Designing a Minibinder for a Winged Helix-Turn-Helix Regulator

An isoleucine sits at the heart of the site on this bacterial winged helix-turn-helix transcriptional regulator, where helices 1 and 4 of a 93-residue minibinder converge. Lysines lie beside it, and the hydrophobic surface continues to a pair of phenylalanines facing binder helix 3. All structures and binding effects here come from computation, not experiment.

Target sequence: MTKSLVEKVYTYNKALSEPQRIKMMKIICSTEENTICVSDIARILNISQPAATKHLKILCDAGFIKRKRIGSNVFYTEDIATIEDYKKVLEYSFVQGFKPCRFGYDCDNCPYKETCA

Starting binder: GEDDDDDDDALFDRLIALMEMLNEDNVEEMVEQVAAMLREILENNPDRLSPEQIEFIRRMIRALEHNPNITVEILHIILVWAWFYMGVWRRRS

The two are predicted to dock like this:
Amino acid sequence: MTKSLVEKVYTYNKALSEPQRIKMMKIICSTEENTICVSDIARILNISQPAATKHLKILCDAGFIKRKRIGSNVFYTEDIATIEDYKKVLEYSFVQGFKPCRFGYDCDNCPYKETCA
Amino acid sequence: GEDDDDDDDALFDRLIALMEMLNEDNVEEMVEQVAAMLREILENNPDRLSPEQIEFIRRMIRALEHNPNITVEILHIILVWAWFYMGVWRRRS
């Protein structure tokens, strides 16, 4: 059985819920492989290296980027397969999530708010 | 870059600006701005979008216009999706 749609939606959207992590994805996806390390990301985004490391781990754990050691440096590259899966999962979720709400669109009090897209 | 990459970077900057403006107090205003952005994407990029992408964007616009319970999280997801689907997240094909 494949990972549940709810688990995928939660994992992907949580990983991408922070604008700083979206900016990191742009930097990583728009540069050549083996060029961007944590110190570059921290400098470009004007955040501390520990903060950058924390964000990069979140993206790695969700599968959006891969951590790769080359010599003494650690670089990050995007994972195409995960990005394509995210696109497909999101399309499916929007189709299902745009069905009429049976609970009056009161999402704060909805028993299904964690699974309602 | 000064060419196509700069135009794509400008689109990304618009998307990030909207993401950073989003909060619980301005959701209704942001729904209108995101819907307008999606319409501009459809109008200005007819050759870049597949029929499936066009239909999906139209469905998103309809949902924004007819769903009174759109949240900050949903708007954020739509903005991230727009970036990935427009193909601007990659510099090369």
């Amino acid at each position: 059985m494949t990972k549940s749609l709810v688990e995928k939606v939660y994992t992907y959207n949580k990983a991408l819920s922070e604008p700083q992590r979206i900016k990191m994805m742009k930097i990583i996806c728009s540069t050549e492989e083996n060029t961007i390390c944590v110190s570059d990301i921290a400098r470009i985004l004007n955040i501390s290296q520990p903060a950058a490391t924390k964000h990069l781990k979140i993206l790695c754990d969700a599968g959006f980027i891969k951590r790769k050691r080359i010599g003494s440096n650690v670089f990050y590259t995007e994972d195409i397969a995960t990005i394509e899966d995210y696109k497909k999962v999101l399309e499916y979720s929007f189709v299902q999530g745009f069905k009429p709400c049976r609970f009056g669109y009161d999402c704060d009090n909805c028993p299904y708010k964690e699974t309602c897209a | 870059g000064e060419d196509d990459d700069d135009d794509d970077d400008a689109l990304f900057d618009r998307l990030i600006a909207l993401m950073e403006m989003l909060n619980e107090d301005n959701v209704e205003e942001m729904v209108e701005q995101v819907a307008a952005m999606l319409r501009e994407i459809l109008e200005n990029n007819p050759d870049r979008l597949s029929p499936e992408q066009i239909e999906f964007i139209r469905r998103m616009i309809r949902a924004l216009e007819h769903n009174p319970n759109i949240t900050v999280e949903i708007l954020h997801i739509i903005l991230v999706w727009a970036w990935f689907y427009m193909g601007v997240w990659r510099r090369r094909s």

Each variant is made from the working design, the best so far, and compared with it. Residues belong to the binder unless marked as the target's.

Variant 1. Problem: What does Trp81→Tyr + Val88→Leu do? Solution: Predicted binding is improved, and both substitutions are kept. In helix 4, Trp81 rests on target Leu90. Tyrosine also reaches target Tyr86, Lys87 and Glu91, hydrogen-bonding to that lysine's backbone. Loop position 88 has no steady contact before or after, so tyrosine is the likelier contributor, though it is not tested alone.

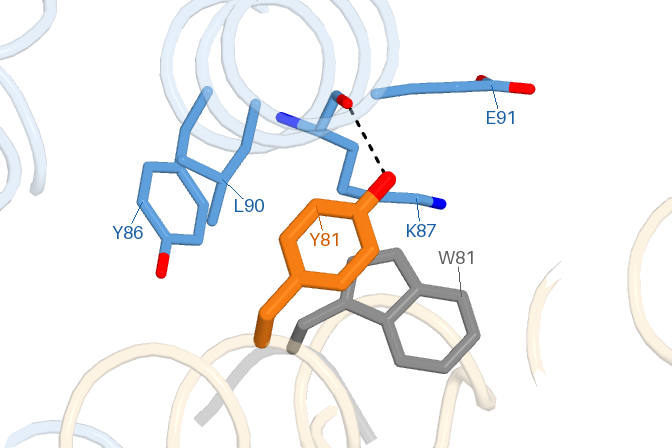
Trp81→Tyr, with the old side chain gray, the new one orange, and target Tyr86, Lys87, Leu90 and Glu91 blue. Throughout, dashed lines are the polar contacts of just the one model drawn; a bond that most other predictions lack is treated as absent in the text.

Variant 2. Problem: How does Phe12→Tyr + Arg90→Lys fare? Solution: It is inferior by the score and is dropped. In helix 1, Phe12 touches target Ile22 and Lys26, while tyrosine retains only the lysine. Loop residue 90 loses its salt bridge to target Glu84, as does Asp9 to target Lys26. Either substitution could be responsible.

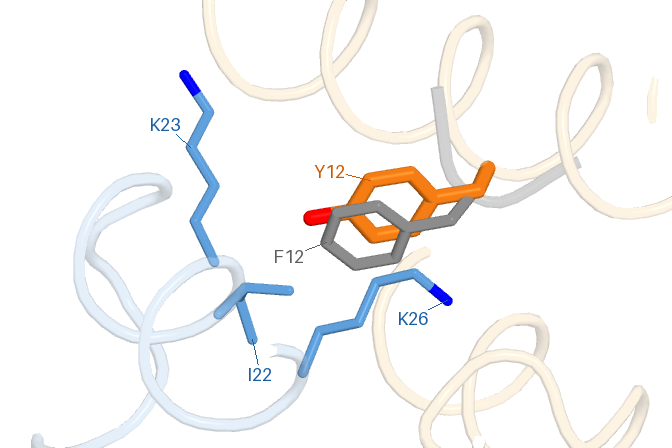
Phe12→Tyr beside target Ile22, Lys23 and Lys26.

Variant 3. Problem: What follows from Trp83→Phe? Solution: Predicted binding is improved, and Phe83 joins the working design. From helix 4, either ring lies against target Ile22, Met25 and Lys26. The smaller one may let the binder settle better, since Met19 now meets target Pro19 and Tyr85 hydrogen-bonds to target Glu91.

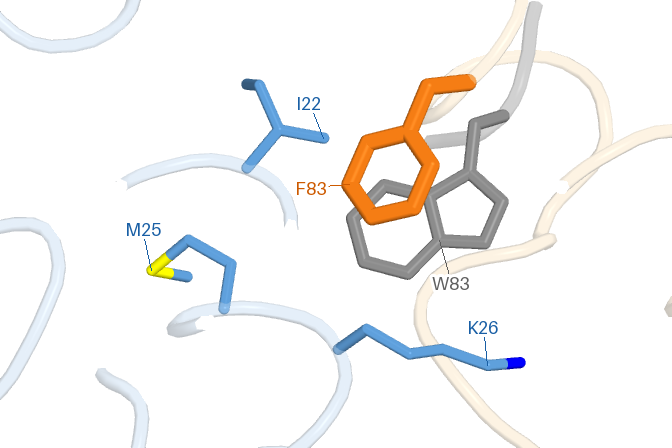
Trp83→Phe with target Ile22, Met25 and Lys26.

Variant 4. Problem: What about Glu55→His + Phe83→Gln? Solution: Predicted binding is greatly reduced, so neither is kept. His55 in helix 3 picks up target Tyr105, but Gln83 only grazes target Ile22. The binder shifts, and Val80 leaves target Leu16 and Ile22. A polar amide probably replaces the hydrophobic ring poorly.

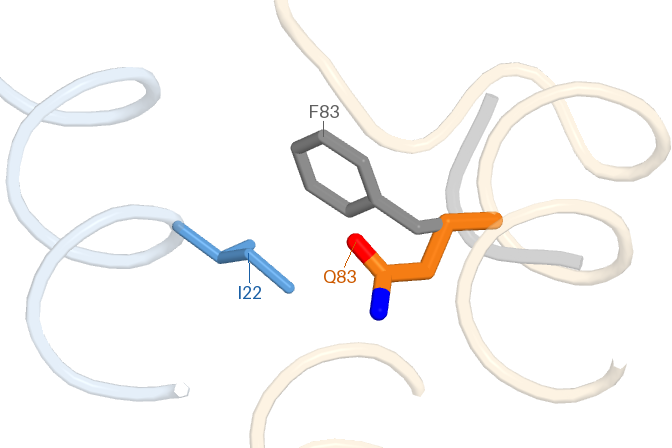
Phe83→Gln near target Ile22, with the old binder laid onto the new pose.

Variant 5. Problem: How does Ile77→Pro + Phe84→Leu compare? Solution: Predicted binding is essentially unchanged, and the working design stands. Both lie in helix 4, where proline preserves contact with target Asn13. Leu84 holds target Tyr86 and Lys87 but releases target Leu16 and Ile83. The contacts do not explain why this costs so little.

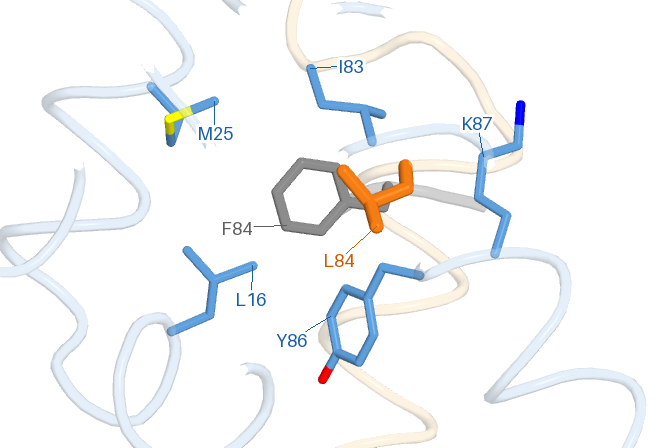
Phe84→Leu among target Leu16, Met25, Ile83, Tyr86 and Lys87.

Variant 6. Problem: What happens with Ile16→Asp + Leu88→Tyr? Solution: The variant is far inferior by the score and is discarded. It cannot be placed reliably on the target. Previously, Ile16 in helix 1 covers target Ile22 and Lys23, and Leu88 makes a backbone hydrogen bond with target Lys26. Burying a charge against the target isoleucine is a plausible cause.

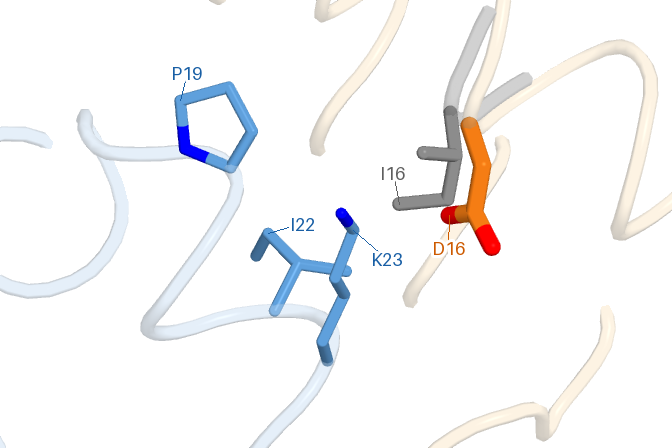
Ile16→Asp laid onto the earlier pose, near target Pro19, Ile22 and Lys23.

Variant 7. Problem: What does Glu52→Asp + Phe56→Glu bring? Solution: Predicted binding stays about level, and neither is adopted. In helix 3, position 52 remains out of contact. Position 56 trades target Phe94 for the like-charged target Glu91, while Arg59 gains target Val95, perhaps compensating.

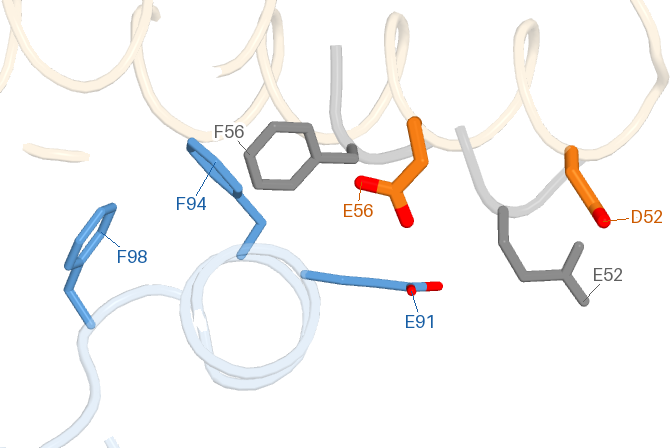
Glu52→Asp + Phe56→Glu with target Glu91, Phe94 and Phe98.

Variant 8. Problem: What is the effect of Asn67→His? Solution: Predicted binding is about unchanged, so asparagine stays. Neither side chain at this loop position steadily touches the target, which fits the result.

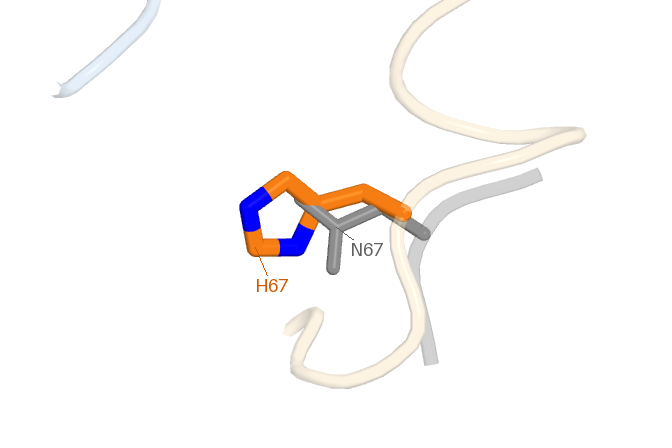
Asn67→His, with the old binder laid onto the new pose and no target residue close enough to draw.

Variant 9. Problem: How does Phe83→Tyr + Leu88→Arg perform? Solution: Predicted binding is sharply reduced, and the pair is rejected. No dependable binding arrangement emerges. The added hydroxyl may be unwelcome where Phe83 meets target Ile22 and Met25, or Arg88 may be repelled by target Lys26.

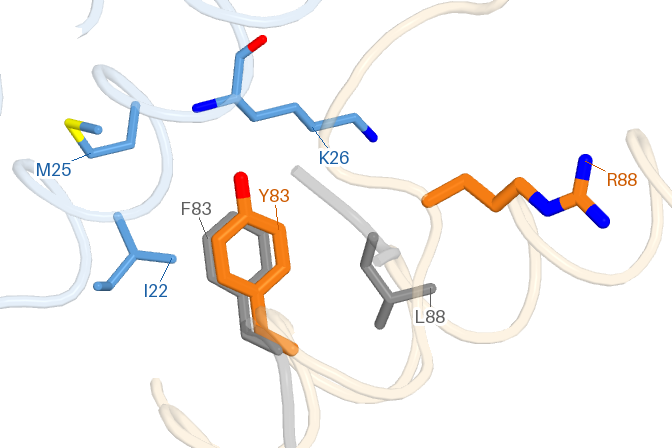
Phe83→Tyr + Leu88→Arg beside target Ile22, Met25 and Lys26.

Variant 10. Problem: What comes of Arg59→Trp + Tyr81→His? Solution: The variant roughly ties by the score and is set aside. In helix 3, Arg59 touches target Phe98, and tryptophan adds target Phe94 and Val95. His81 keeps target Lys87 and Leu90 but loses target Glu91. Gain and loss may cancel.

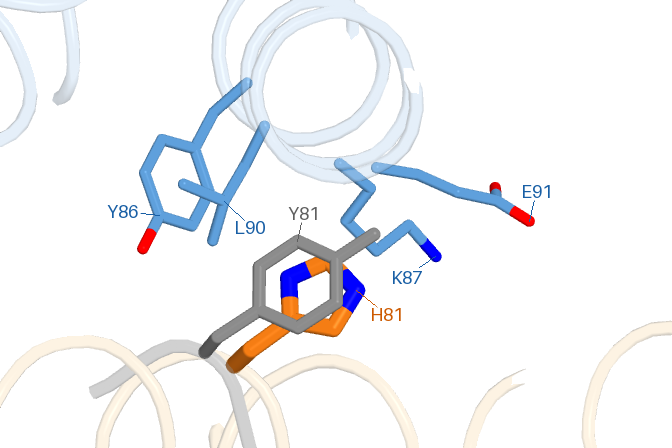
Tyr81→His with target Tyr86, Lys87, Leu90 and Glu91.

Variant 11. Problem: What about Ala63→Ile? Solution: It is superior by the score and is carried forward. Alanine in helix 3 has no steady contact in the working design, whereas isoleucine reaches target Phe98. Ile74 also gains that ring, and Tyr81 gains target Phe94. The larger hydrophobic side chain probably fills a gap.

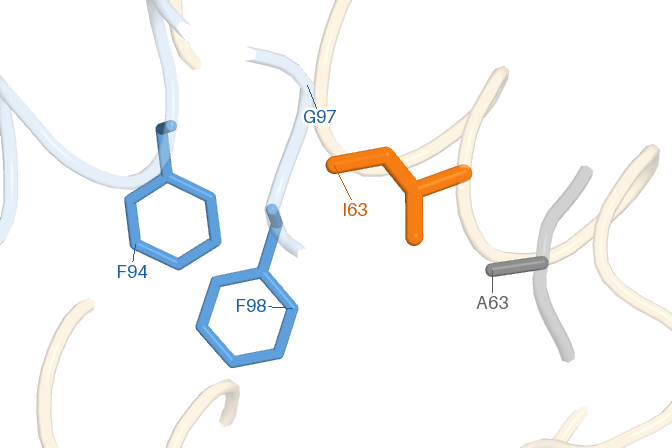
Ala63→Ile near target Phe94, Gly97 and Phe98.

Variant 12. Problem: How does Glu52→Arg + His76→Ile fare? Solution: Predicted binding is essentially unchanged, so neither is retained. Arg52 forms a new salt bridge with target Glu91. In helix 4, Ile76 still touches target Ser17 but lacks histidine's hydrogen bonds to the backbone of target Leu16 and Ser17, possibly offsetting the bridge.

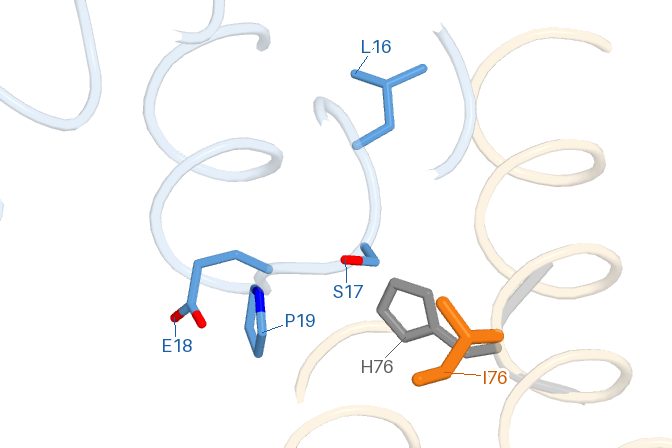
His76→Ile beside target Leu16, Ser17, Glu18 and Pro19.

Variant 13. Problem: What does Glu20→Gly + Phe83→Leu do? Solution: Predicted binding is greatly reduced, and the working design stands. The binder's placement becomes uncertain. Glycine removes the side chain that touches target Pro19 and pairs with target Lys23, and may loosen helix 1. Leucine may also cover target Ile22 and Met25 less well than a ring.

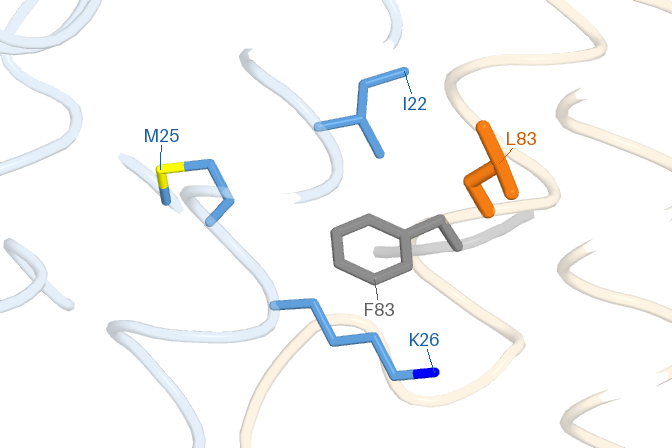
Phe83→Leu with target Ile22, Met25 and Lys26.

Variant 14. Problem: How does Phe84→Leu + Trp89→His compare? Solution: Far inferior by the score, it is dropped. No trustworthy pose is found. Leu84 is tolerated in variant 5, so suspicion falls on the loop, where Trp89 covers target Cys29, Ile80 and Ile83. Smaller, more polar histidine may not suffice, especially with Phe84 also gone.

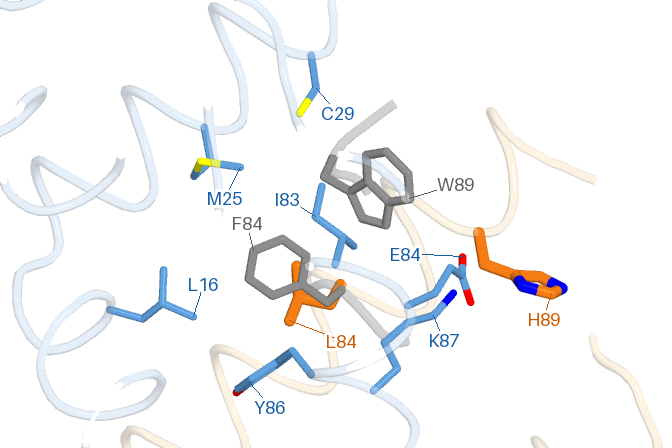
Phe84→Leu + Trp89→His laid onto the earlier pose, near target Leu16, Cys29, Ile83 and Tyr86.

Variant 15. Problem: What happens with Glu52→Arg + Tyr85→Ser? Solution: Predicted binding is improved, and both enter the working design. Arg52 again pairs with target Glu91, which also gains packing from Phe56 and a hydrogen bond from Tyr81. Position 85 in helix 4 only brushes target Lys87 either way. Since variant 12 also has Arg52, the gain may depend on Ser85 or on keeping His76.

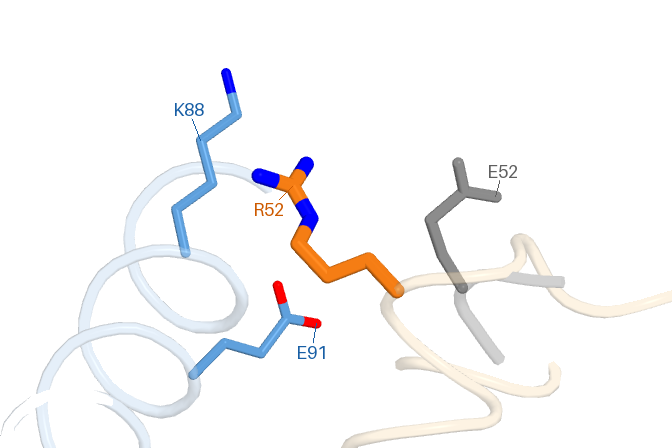
Glu52→Arg near target Lys88 and Glu91.

Variant 16. Problem: What follows from Asp7→Glu + Met60→Gln? Solution: The pair is superior by the score and is kept. Position 7 in helix 1 has no steady contact, and position 60 in helix 3 touches target Phe94 before and after. The contacts leave this gain unexplained.

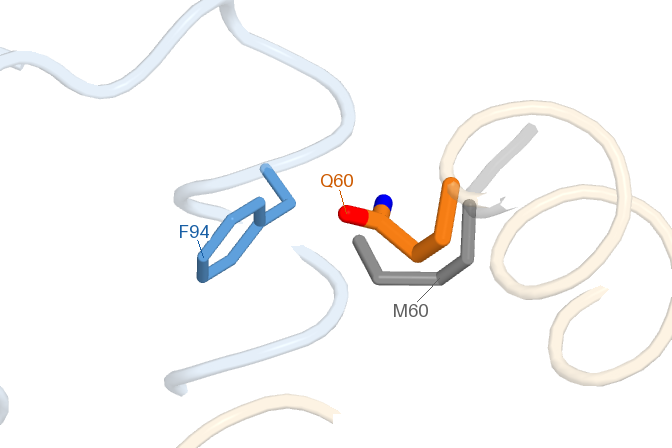
Met60→Gln beside target Phe94.

Variant 17. Problem: What does Asn67→His do in the present working design? Solution: Predicted binding is again about unchanged, and the substitution is left out. This loop position still finds no lasting partner on the target.

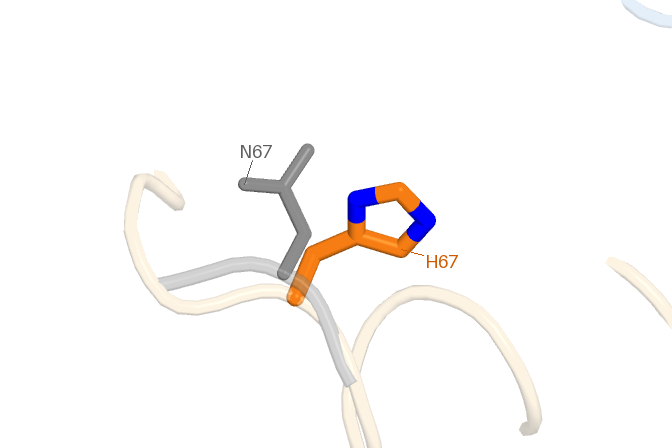
Asn67→His, with no target residue close enough to draw.

Variant 18. Problem: How does Phe84→Trp perform? Solution: Predicted binding is greatly reduced, so phenylalanine stays. Both rings contact target Leu16, Met25, Ile83, Tyr86 and Lys87. However, Tyr81 loses its packing against target Lys87 and Trp89 loses target Ile83, suggesting that the bulkier ring crowds its neighbours.

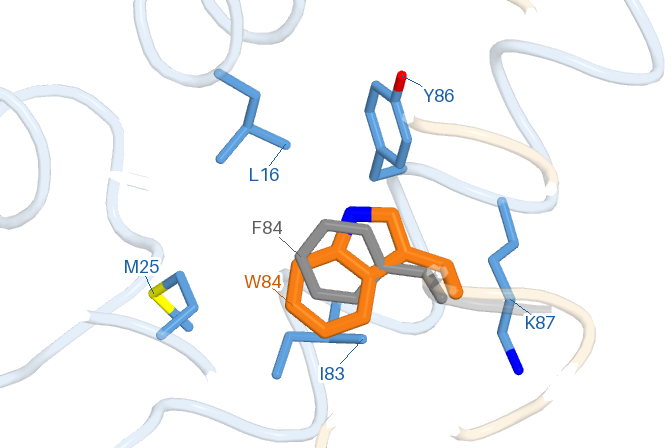
Phe84→Trp among target Leu16, Met25, Ile83, Tyr86 and Lys87.

The best design overall is variant 16, whose predicted binding is greatly improved over the start, with a confidently modelled interface. It carries Asp7→Glu + Glu52→Arg + Met60→Gln + Ala63→Ile + Trp81→Tyr + Trp83→Phe + Tyr85→Ser + Val88→Leu.

Final binder: GEDDDDEDDALFDRLIALMEMLNEDNVEEMVEQVAAMLREILENNPDRLSPRQIEFIRRQIRILEHNPNITVEILHIILVYAFFSMGLWRRRS

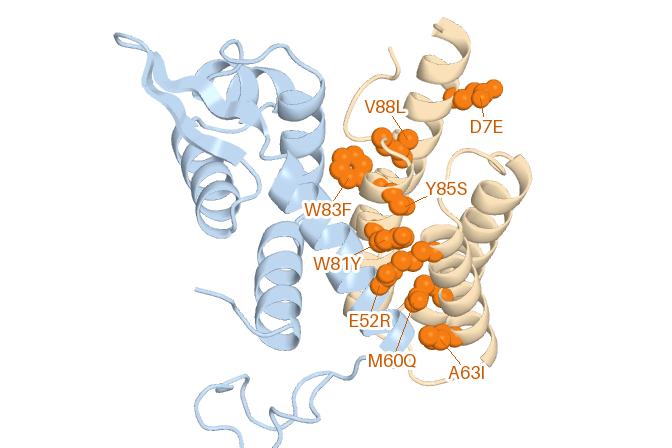
The final complex, with the target pale blue, the binder pale orange and side chains that differ from the start as orange spheres.

The predictions favor a hydrophobic helix 4 with carefully sized rings: Phe83 against target Ile22, Met25 and Lys26, and Phe84 against target Leu16, Ile83 and Tyr86. Nearby, Val80 adds nonpolar packing, His76 hydrogen-bonds to the target backbone, and Trp89 covers target Cys29 and Ile80. Helix 1 supplies hydrophobic Phe12 and Ile16, with acidic Asp9 and Glu20 facing target Lys26 and Lys23. Helix 3 does better with isoleucine than alanine at 63, and the favored design surrounds target Glu91 with Arg52, Phe56 and Tyr81.

The clearest thing to avoid is tryptophan at 84. On the less certain evidence of paired substitutions, the predictions also disfavor glutamine, tyrosine or leucine at 83, aspartate at 16, glycine at 20, tyrosine or arginine at 88, and histidine at 89.